# A minibinder on the surface of an ABM domain

The surface this binder covers has a helical side, where leucines sit among polar and charged residues, and a side of strands and loops that offers backbone groups for hydrogen bonding. It belongs to an ABM domain-containing protein from unclassified candidate division NC10. All structures and effects on binding described here come from computation rather than experiment.

Target sequence: MTEPLTVIARARAKPGKESALEAALQALLLPTHQEPGCLFYALHRCNDIPGQFVTYERWASREALDAHLASVHVQALLSKLDALLAEPPEIVTYSVVSGGLPEKMRIG

Starting binder sequence: MFDEYEREYSRLVEELRKAGASPAFLAAIQGLREQIRELVRRLRREGKLNEEGKREVRRAYEMTLAFIRQVLRNLERENQ

Predicted starting complex, target first:
Amino acid sequence: MTEPLTVIARARAKPGKESALEAALQALLLPTHQEPGCLFYALHRCNDIPGQFVTYERWASREALDAHLASVHVQALLSKLDALLAEPPEIVTYSVVSGGLPEKMRIG
Amino acid sequence: MFDEYEREYSRLVEELRKAGASPAFLAAIQGLREQIRELVRRLRREGKLNEEGKREVRRAYEMTLAFIRQVLRNLERENQ
Repeated sequence: MTEPLTVIARARAKPGKESALEAALQALLLPTHQEPGCLFYALHRCNDIPGQFVTYERWASREALDAHLASVHVQALLSKLDALLAEPPEIVTYSVVSGGLPEKMRIG
Repeated sequence: MFDEYEREYSRLVEELRKAGASPAFLAAIQGLREQIRELVRRLRREGKLNEEGKREVRRAYEMTLAFIRQVLRNLERENQ
């Protein structure tokens, strides 16, 4: 079944690589937004931890997420991560829990 | 020299296949593997596969394998 999938991905820059990591992640925004299965994709800078970022994402299905992960723009980013990240990225998928007002649970 | 990483890579690719990863994703992961192999070949050709070069290769493998493990974990949890 093709249920929408929520992804929260967290990345933490090596000391001194904070701006370079932000720029690399920012460069994904337009190509990712152009993917037909991308329902929402937003890069956030952590206000409390310099060099920590999250992307909050919604994908139309697992297949849509797989296509994103296989895309040239994501693969190009992955090839740079060892130079930019202090640790491997965290990527966790979530399912929405129902029970609220639908208009307050929609993103994108 | 990097045989342990290559064996783990092969194991994880097979686990991804069993967990239902798409053929496109599997192909992309094998492409990343080939990029690391090309890094090794280049460093060897240039006489730069010294301790620093070896560390660069190890970090590339470790980062990529950690990413793959997280994708595999996500797929396995979603299947449960």

The 80-residue binder meets the target mainly through its helices 2 and 3. Each step mutates the template, meaning the best binder so far.

## The target's strands and their surroundings

Step 1, A21N+Q70M, reduces predicted binding. In the template, Gln70 on helix 3 hydrogen-bonds to the backbone of target Pro89 and Ile91, while loop residue Ala21 only grazes target Asp66. The mutant cannot be placed reliably. Methionine lacks glutamine's amide, a plausible cause, though either mutation could contribute.

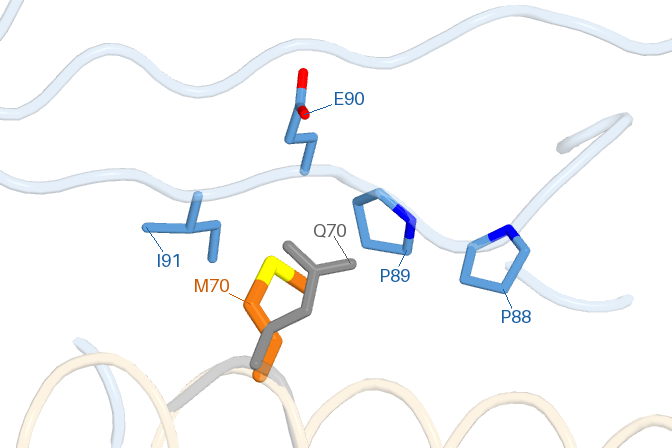
Q70M beside target Pro89, Glu90 and Ile91, with the old side chain gray, the new one orange and target residues blue. Throughout, dashed lines are the polar contacts of just the one model drawn; only those that persist from model to model count as bonds in the text.

In step 2, E78K makes the design a poorer predicted binder than the template. Glu78, late in helix 3, forms a salt bridge with target Arg62 and a hydrogen bond with target Thr93. Lysine reverses the charge, probably turning attraction into repulsion, and no dependable bound arrangement emerges.

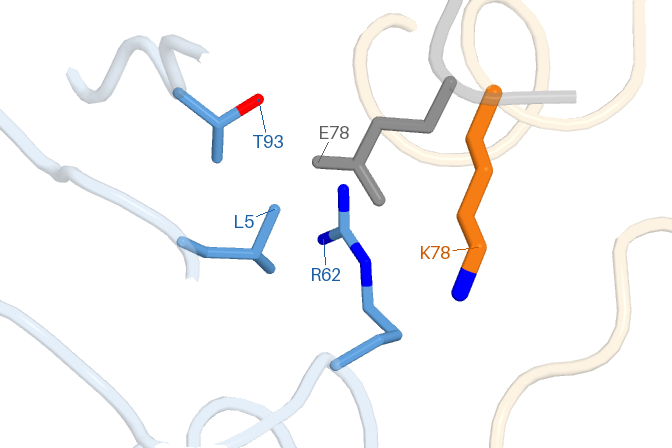
E78K with target Leu5, Arg62 and Thr93.

After step 3, Q70M+L75F, modelled binding is worse than the template's. The binder again gives up the Gln70 amide, while its Leu75, which rests against target Arg62, becomes a bulkier ring. The complex is too uncertain to show what either new side chain does.

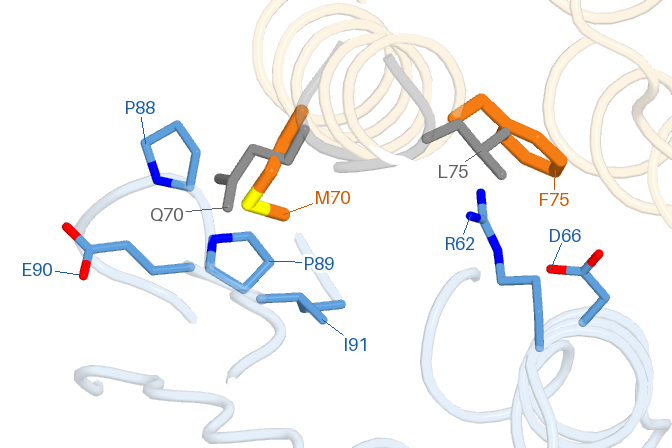
Q70M+L75F with target Arg62, Asp66, Pro89 and Ile91.

## The hydrophobic centre and its rim

With T64Q+F67V in step 4, predicted binding improves. Both sites lie on helix 3, but neither Thr64 nor Gln64 keeps a steady hold on the target. Phe67 lies against target Leu69, Leu78 and Ile91, whereas Val67 meets Leu78 and Pro89. The smaller side chain may let the helix settle more comfortably, and glutamine generally suits a helix better than threonine. Both mutations enter the template, their contributions unseparated.

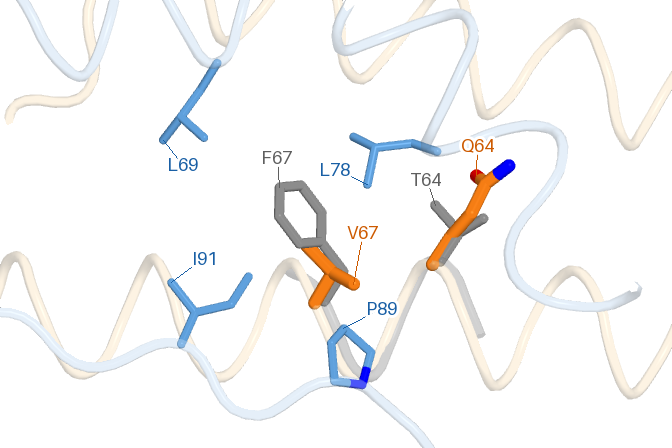
T64Q+F67V with target Leu69, Leu78, Pro89 and Ile91.

Step 5, A60T+N79F, brings a steep decline in predicted affinity. On helix 3, Ala60 only brushes target Asp82, and Asn79 has no lasting partner on the target. The mutant has no trustworthy placement, and these sparse contacts do not explain the loss.

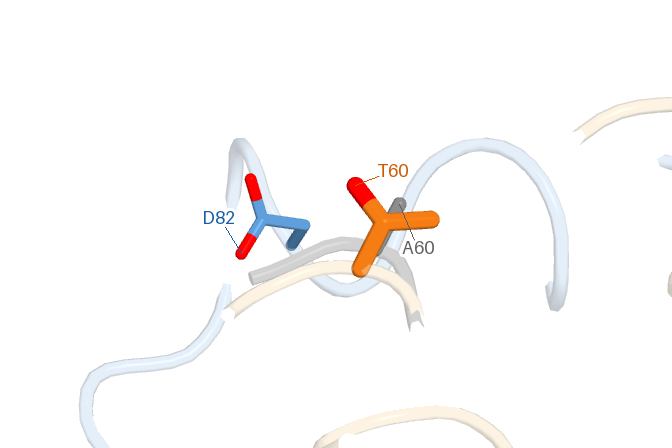
A60T beside target Asp82.

Step 6, A21G+M63A, greatly reduces modelled binding. Met63 on helix 3 nestles among target Leu81, Asp82, Leu85 and Pro88. Alanine probably leaves this largely hydrophobic patch unfilled, and Gly21 may loosen the binder's loop. Neither idea can be checked, because the mutant's position is unresolved.

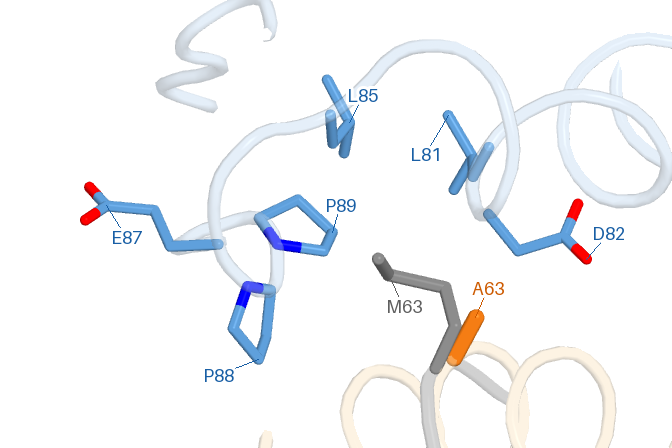
M63A with target Leu81, Asp82, Leu85 and Pro88.

In step 7, L32T+Q70M yields a far poorer predicted binder. Leu32 on helix 2 leans on target Gln75 and Leu78, and the shorter, more polar threonine is likely to cover them less well. The binder also loses the Gln70 amide, and no convincing complex forms in the model.

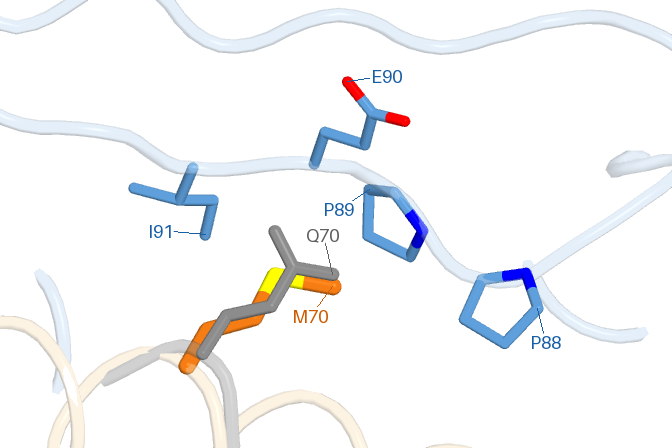
Q70M with target Pro88, Pro89, Glu90 and Ile91.

After step 8, A60K, computed binding is far better than the template's. Where Ala60 hardly reaches target Asp82, Lys60 forms a salt bridge with it and hydrogen-bonds to the backbone of target Ser79. Lysine's length and positive charge appear well matched to this acidic rim. The gain belongs to this one mutation, which is carried forward.

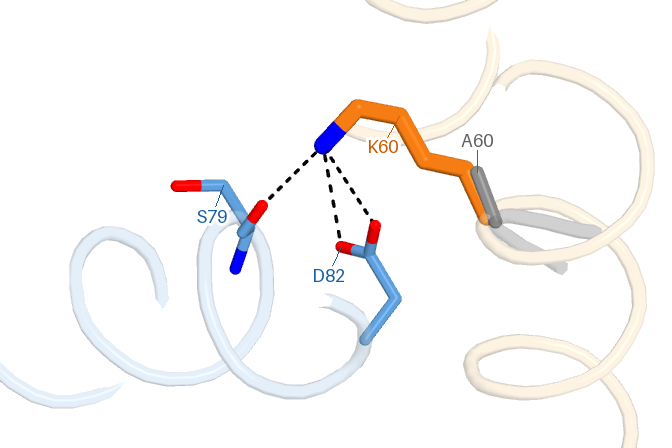
A60K with target Ser79 and Asp82.

## From the strands across to the target's helices

With Q70L+E78K in step 9, predicted binding worsens sharply. Leucine cannot reproduce the hydrogen bonds from binder Gln70 to the target backbone, and Lys78 repeats the charge reversal near target Arg62. Both plausibly contribute, although the mutant cannot be positioned with confidence.

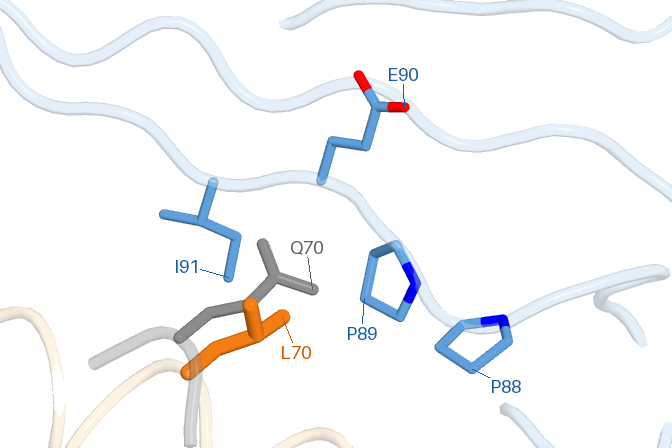
Q70L with target Pro89, Glu90 and Ile91.

Step 10, F25Y+L75I, brings an improvement in expected affinity. On helix 2, Tyr25 keeps phenylalanine's contact with target Leu69 and adds target Asp66, so a ring with a polar tip may suit this boundary. Binder Ile75 meets target Arg62 as leucine does, while binder Val67 loses touch with target Leu78. Both mutations join the template, and neither can be credited alone.

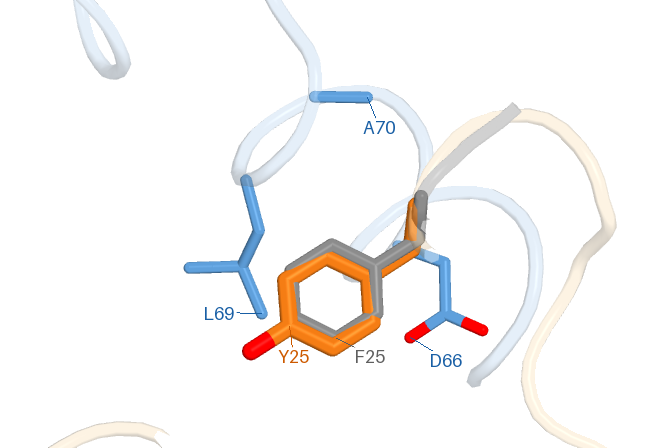
F25Y with target Asp66, Leu69 and Ala70.

Step 11, K60L+V71G, lowers predicted binding. Leu60 merely skims target Asp82, losing both the salt bridge and the hydrogen bond to target Ser79. Further along helix 3, Gly71 gives up valine's contact with target Leu69 and may also destabilize the helix.

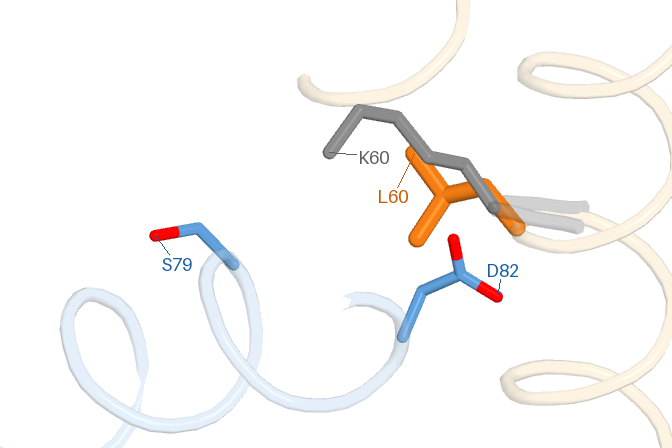
K60L with target Ser79 and Asp82.

In step 12, A28V+R59I makes a much poorer binder in the model. Val28 on helix 2 retains alanine's contacts with target Ala70 and Gln75, and Ile59 on helix 3 removes a positive charge near target Lys14, so the local changes look harmless. Elsewhere, however, binder Ser22 and Lys60 lose their hydrogen bonds to target Asp66 and Ser79, respectively, and binder Tyr25 leaves Asp66. Extra bulk at position 28 could be shifting the binder.

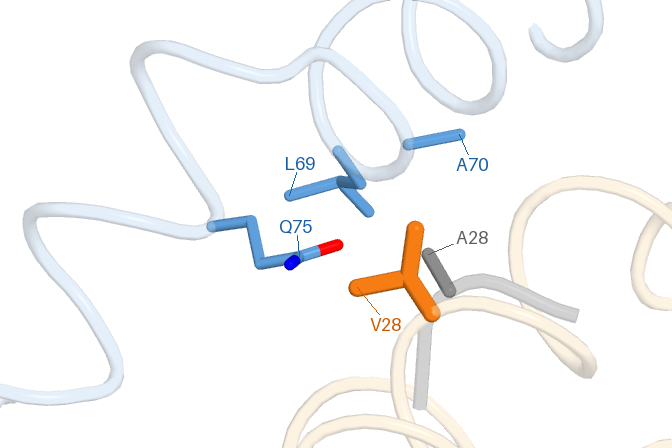
A28V with target Leu69, Ala70 and Gln75.

## The last turns of helix 3

After step 13, N74Y, predicted binding is worse than the template's. Asn74 hydrogen-bonds to the backbone of target Ile91. Tyrosine trades that bond for contact with target Leu65 and Leu69, while binder Ser22 and Tyr25 disengage from target Asp66. The added hydrophobic contact apparently fails to repay these losses.

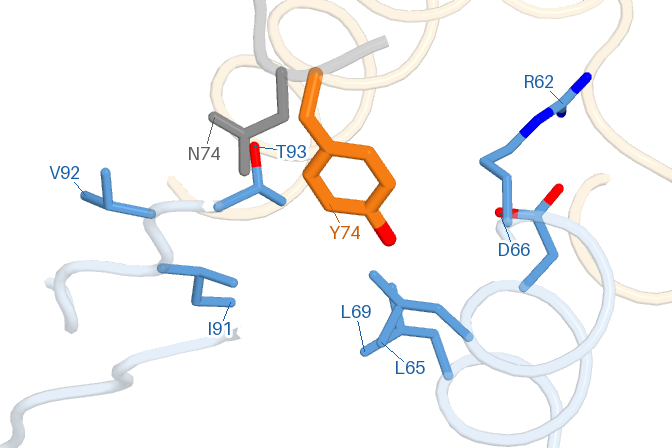
N74Y with target Leu65, Leu69, Ile91 and Thr93.

With I29Y+N74F in step 14, modelled binding worsens greatly. Position 29 on helix 2 stays marginal, brushing target Gln75 before and Leu78 after. Phe74 reaches target Leu65 but forfeits the bond to Ile91, and the same contacts with target Asp66 disappear. The shared pattern suggests that position 74 suits a small amide better than a ring, though Tyr29 may add to the loss.

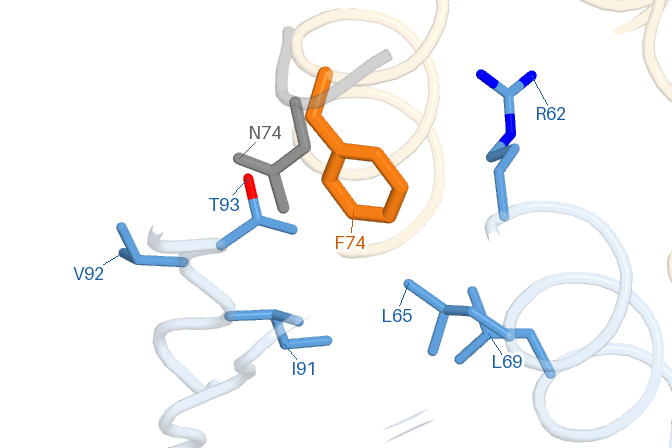
N74F with target Leu65, Ile91 and Thr93.

Step 15, R59Y+V71L, produces a large decline in computed affinity. Tyr59 removes the like-charge pairing with target Lys14, contacts target Asp82 and hydrogen-bonds to the backbone of target Leu85. Leu71 keeps target Leu69 and adds Ile91. Against these gains, binder Ser22 loses its hold on target Asp66. The contacts do not readily explain so large a drop.

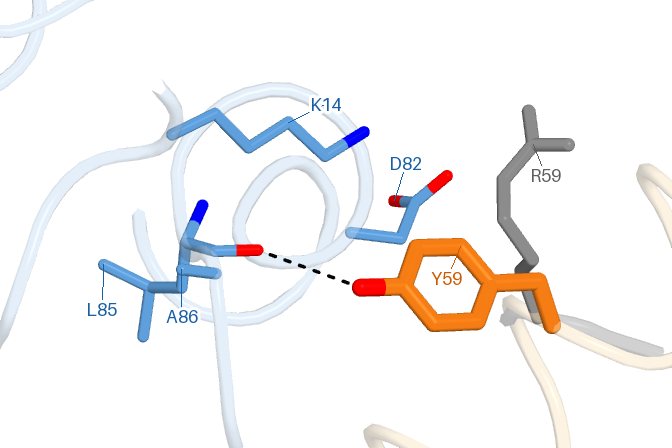
R59Y with target Lys14, Asp82 and Leu85.

Step 16, L32I+E78R, strongly reduces predicted binding. Ile32 keeps target Gln75 but loses Leu78 and Ser79. Arg78 replaces the salt bridge to target Arg62 with a like-charge encounter and drops the hydrogen bond to target Thr93. Repulsion would fit the earlier lysine result, though poorer packing at position 32 may also matter.

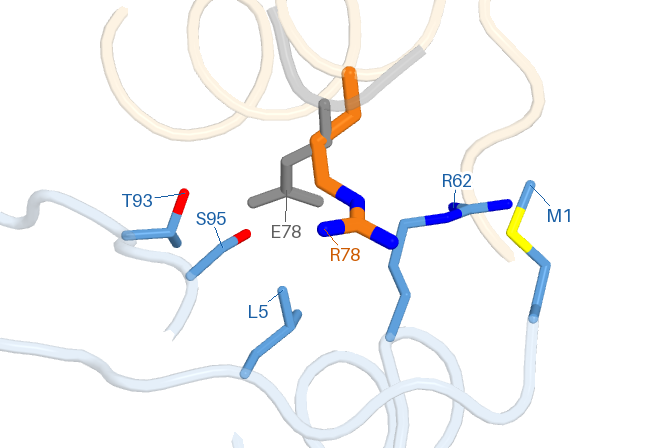
E78R with target Leu5, Arg62 and Thr93.

In step 17, I75E gives a poorer predicted binder than the template. Glu75 keeps isoleucine's contact with target Arg62 and adds a salt bridge, but it also sits near the negative target Asp66. Meanwhile, binder Glu78 loses its bonds to target Arg62 and Thr93. The new bridge seems to displace an existing one while introducing repulsion.

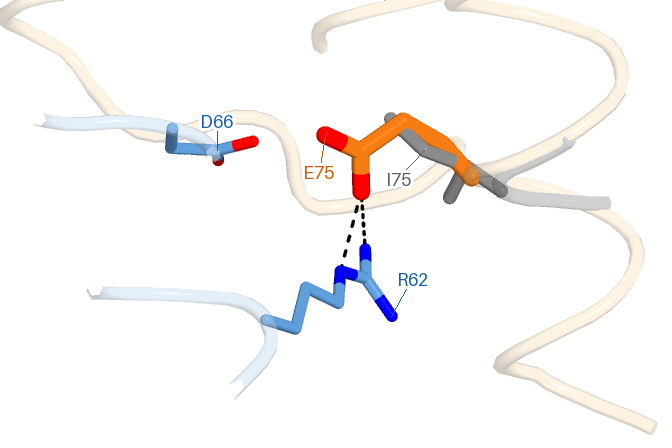
I75E with target Arg62 and Asp66.

## The whole interface

The best design is the template from step 10, carrying F25Y+A60K+T64Q+F67V+L75I. It is predicted to bind far better than the starting design, and its interface is modelled with confidence.

Final binder sequence: MFDEYEREYSRLVEELRKAGASPAYLAAIQGLREQIRELVRRLRREGKLNEEGKREVRRKYEMQLAVIRQVLRNIERENQ

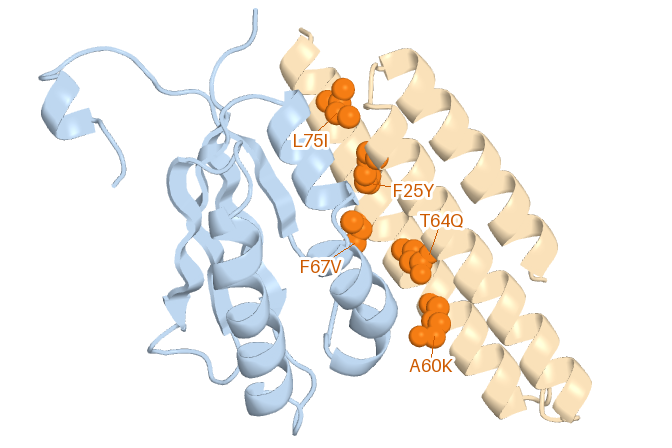
The final complex, with the target pale blue, the binder pale orange and side chains that differ from the start as orange spheres.

The predictions favor complementary charges at either end of the contact along helix 3: lysine at binder position 60 for target Asp82, and glutamate at 78 for target Arg62. Between them, they favor amides that bond to the target backbone, with direct support for binder Asn74 and support only from paired mutations for Gln70.

Paired mutations also suggest what the packing positions need. The favored binder has a long hydrophobic Met63 near target Leu81 and Pro88, compact valines at 67 and 71, and an uncharged Ile75. Its Tyr25, small Ala28 and Leu32 cover the target's helical side.

The predictions argue against a positive charge at binder position 78, glutamate at 75, aromatic rings at 74 and, less directly, nonpolar replacements at 70. They also discourage gaining new contacts at the expense of those already made with target Asp66 or Arg62.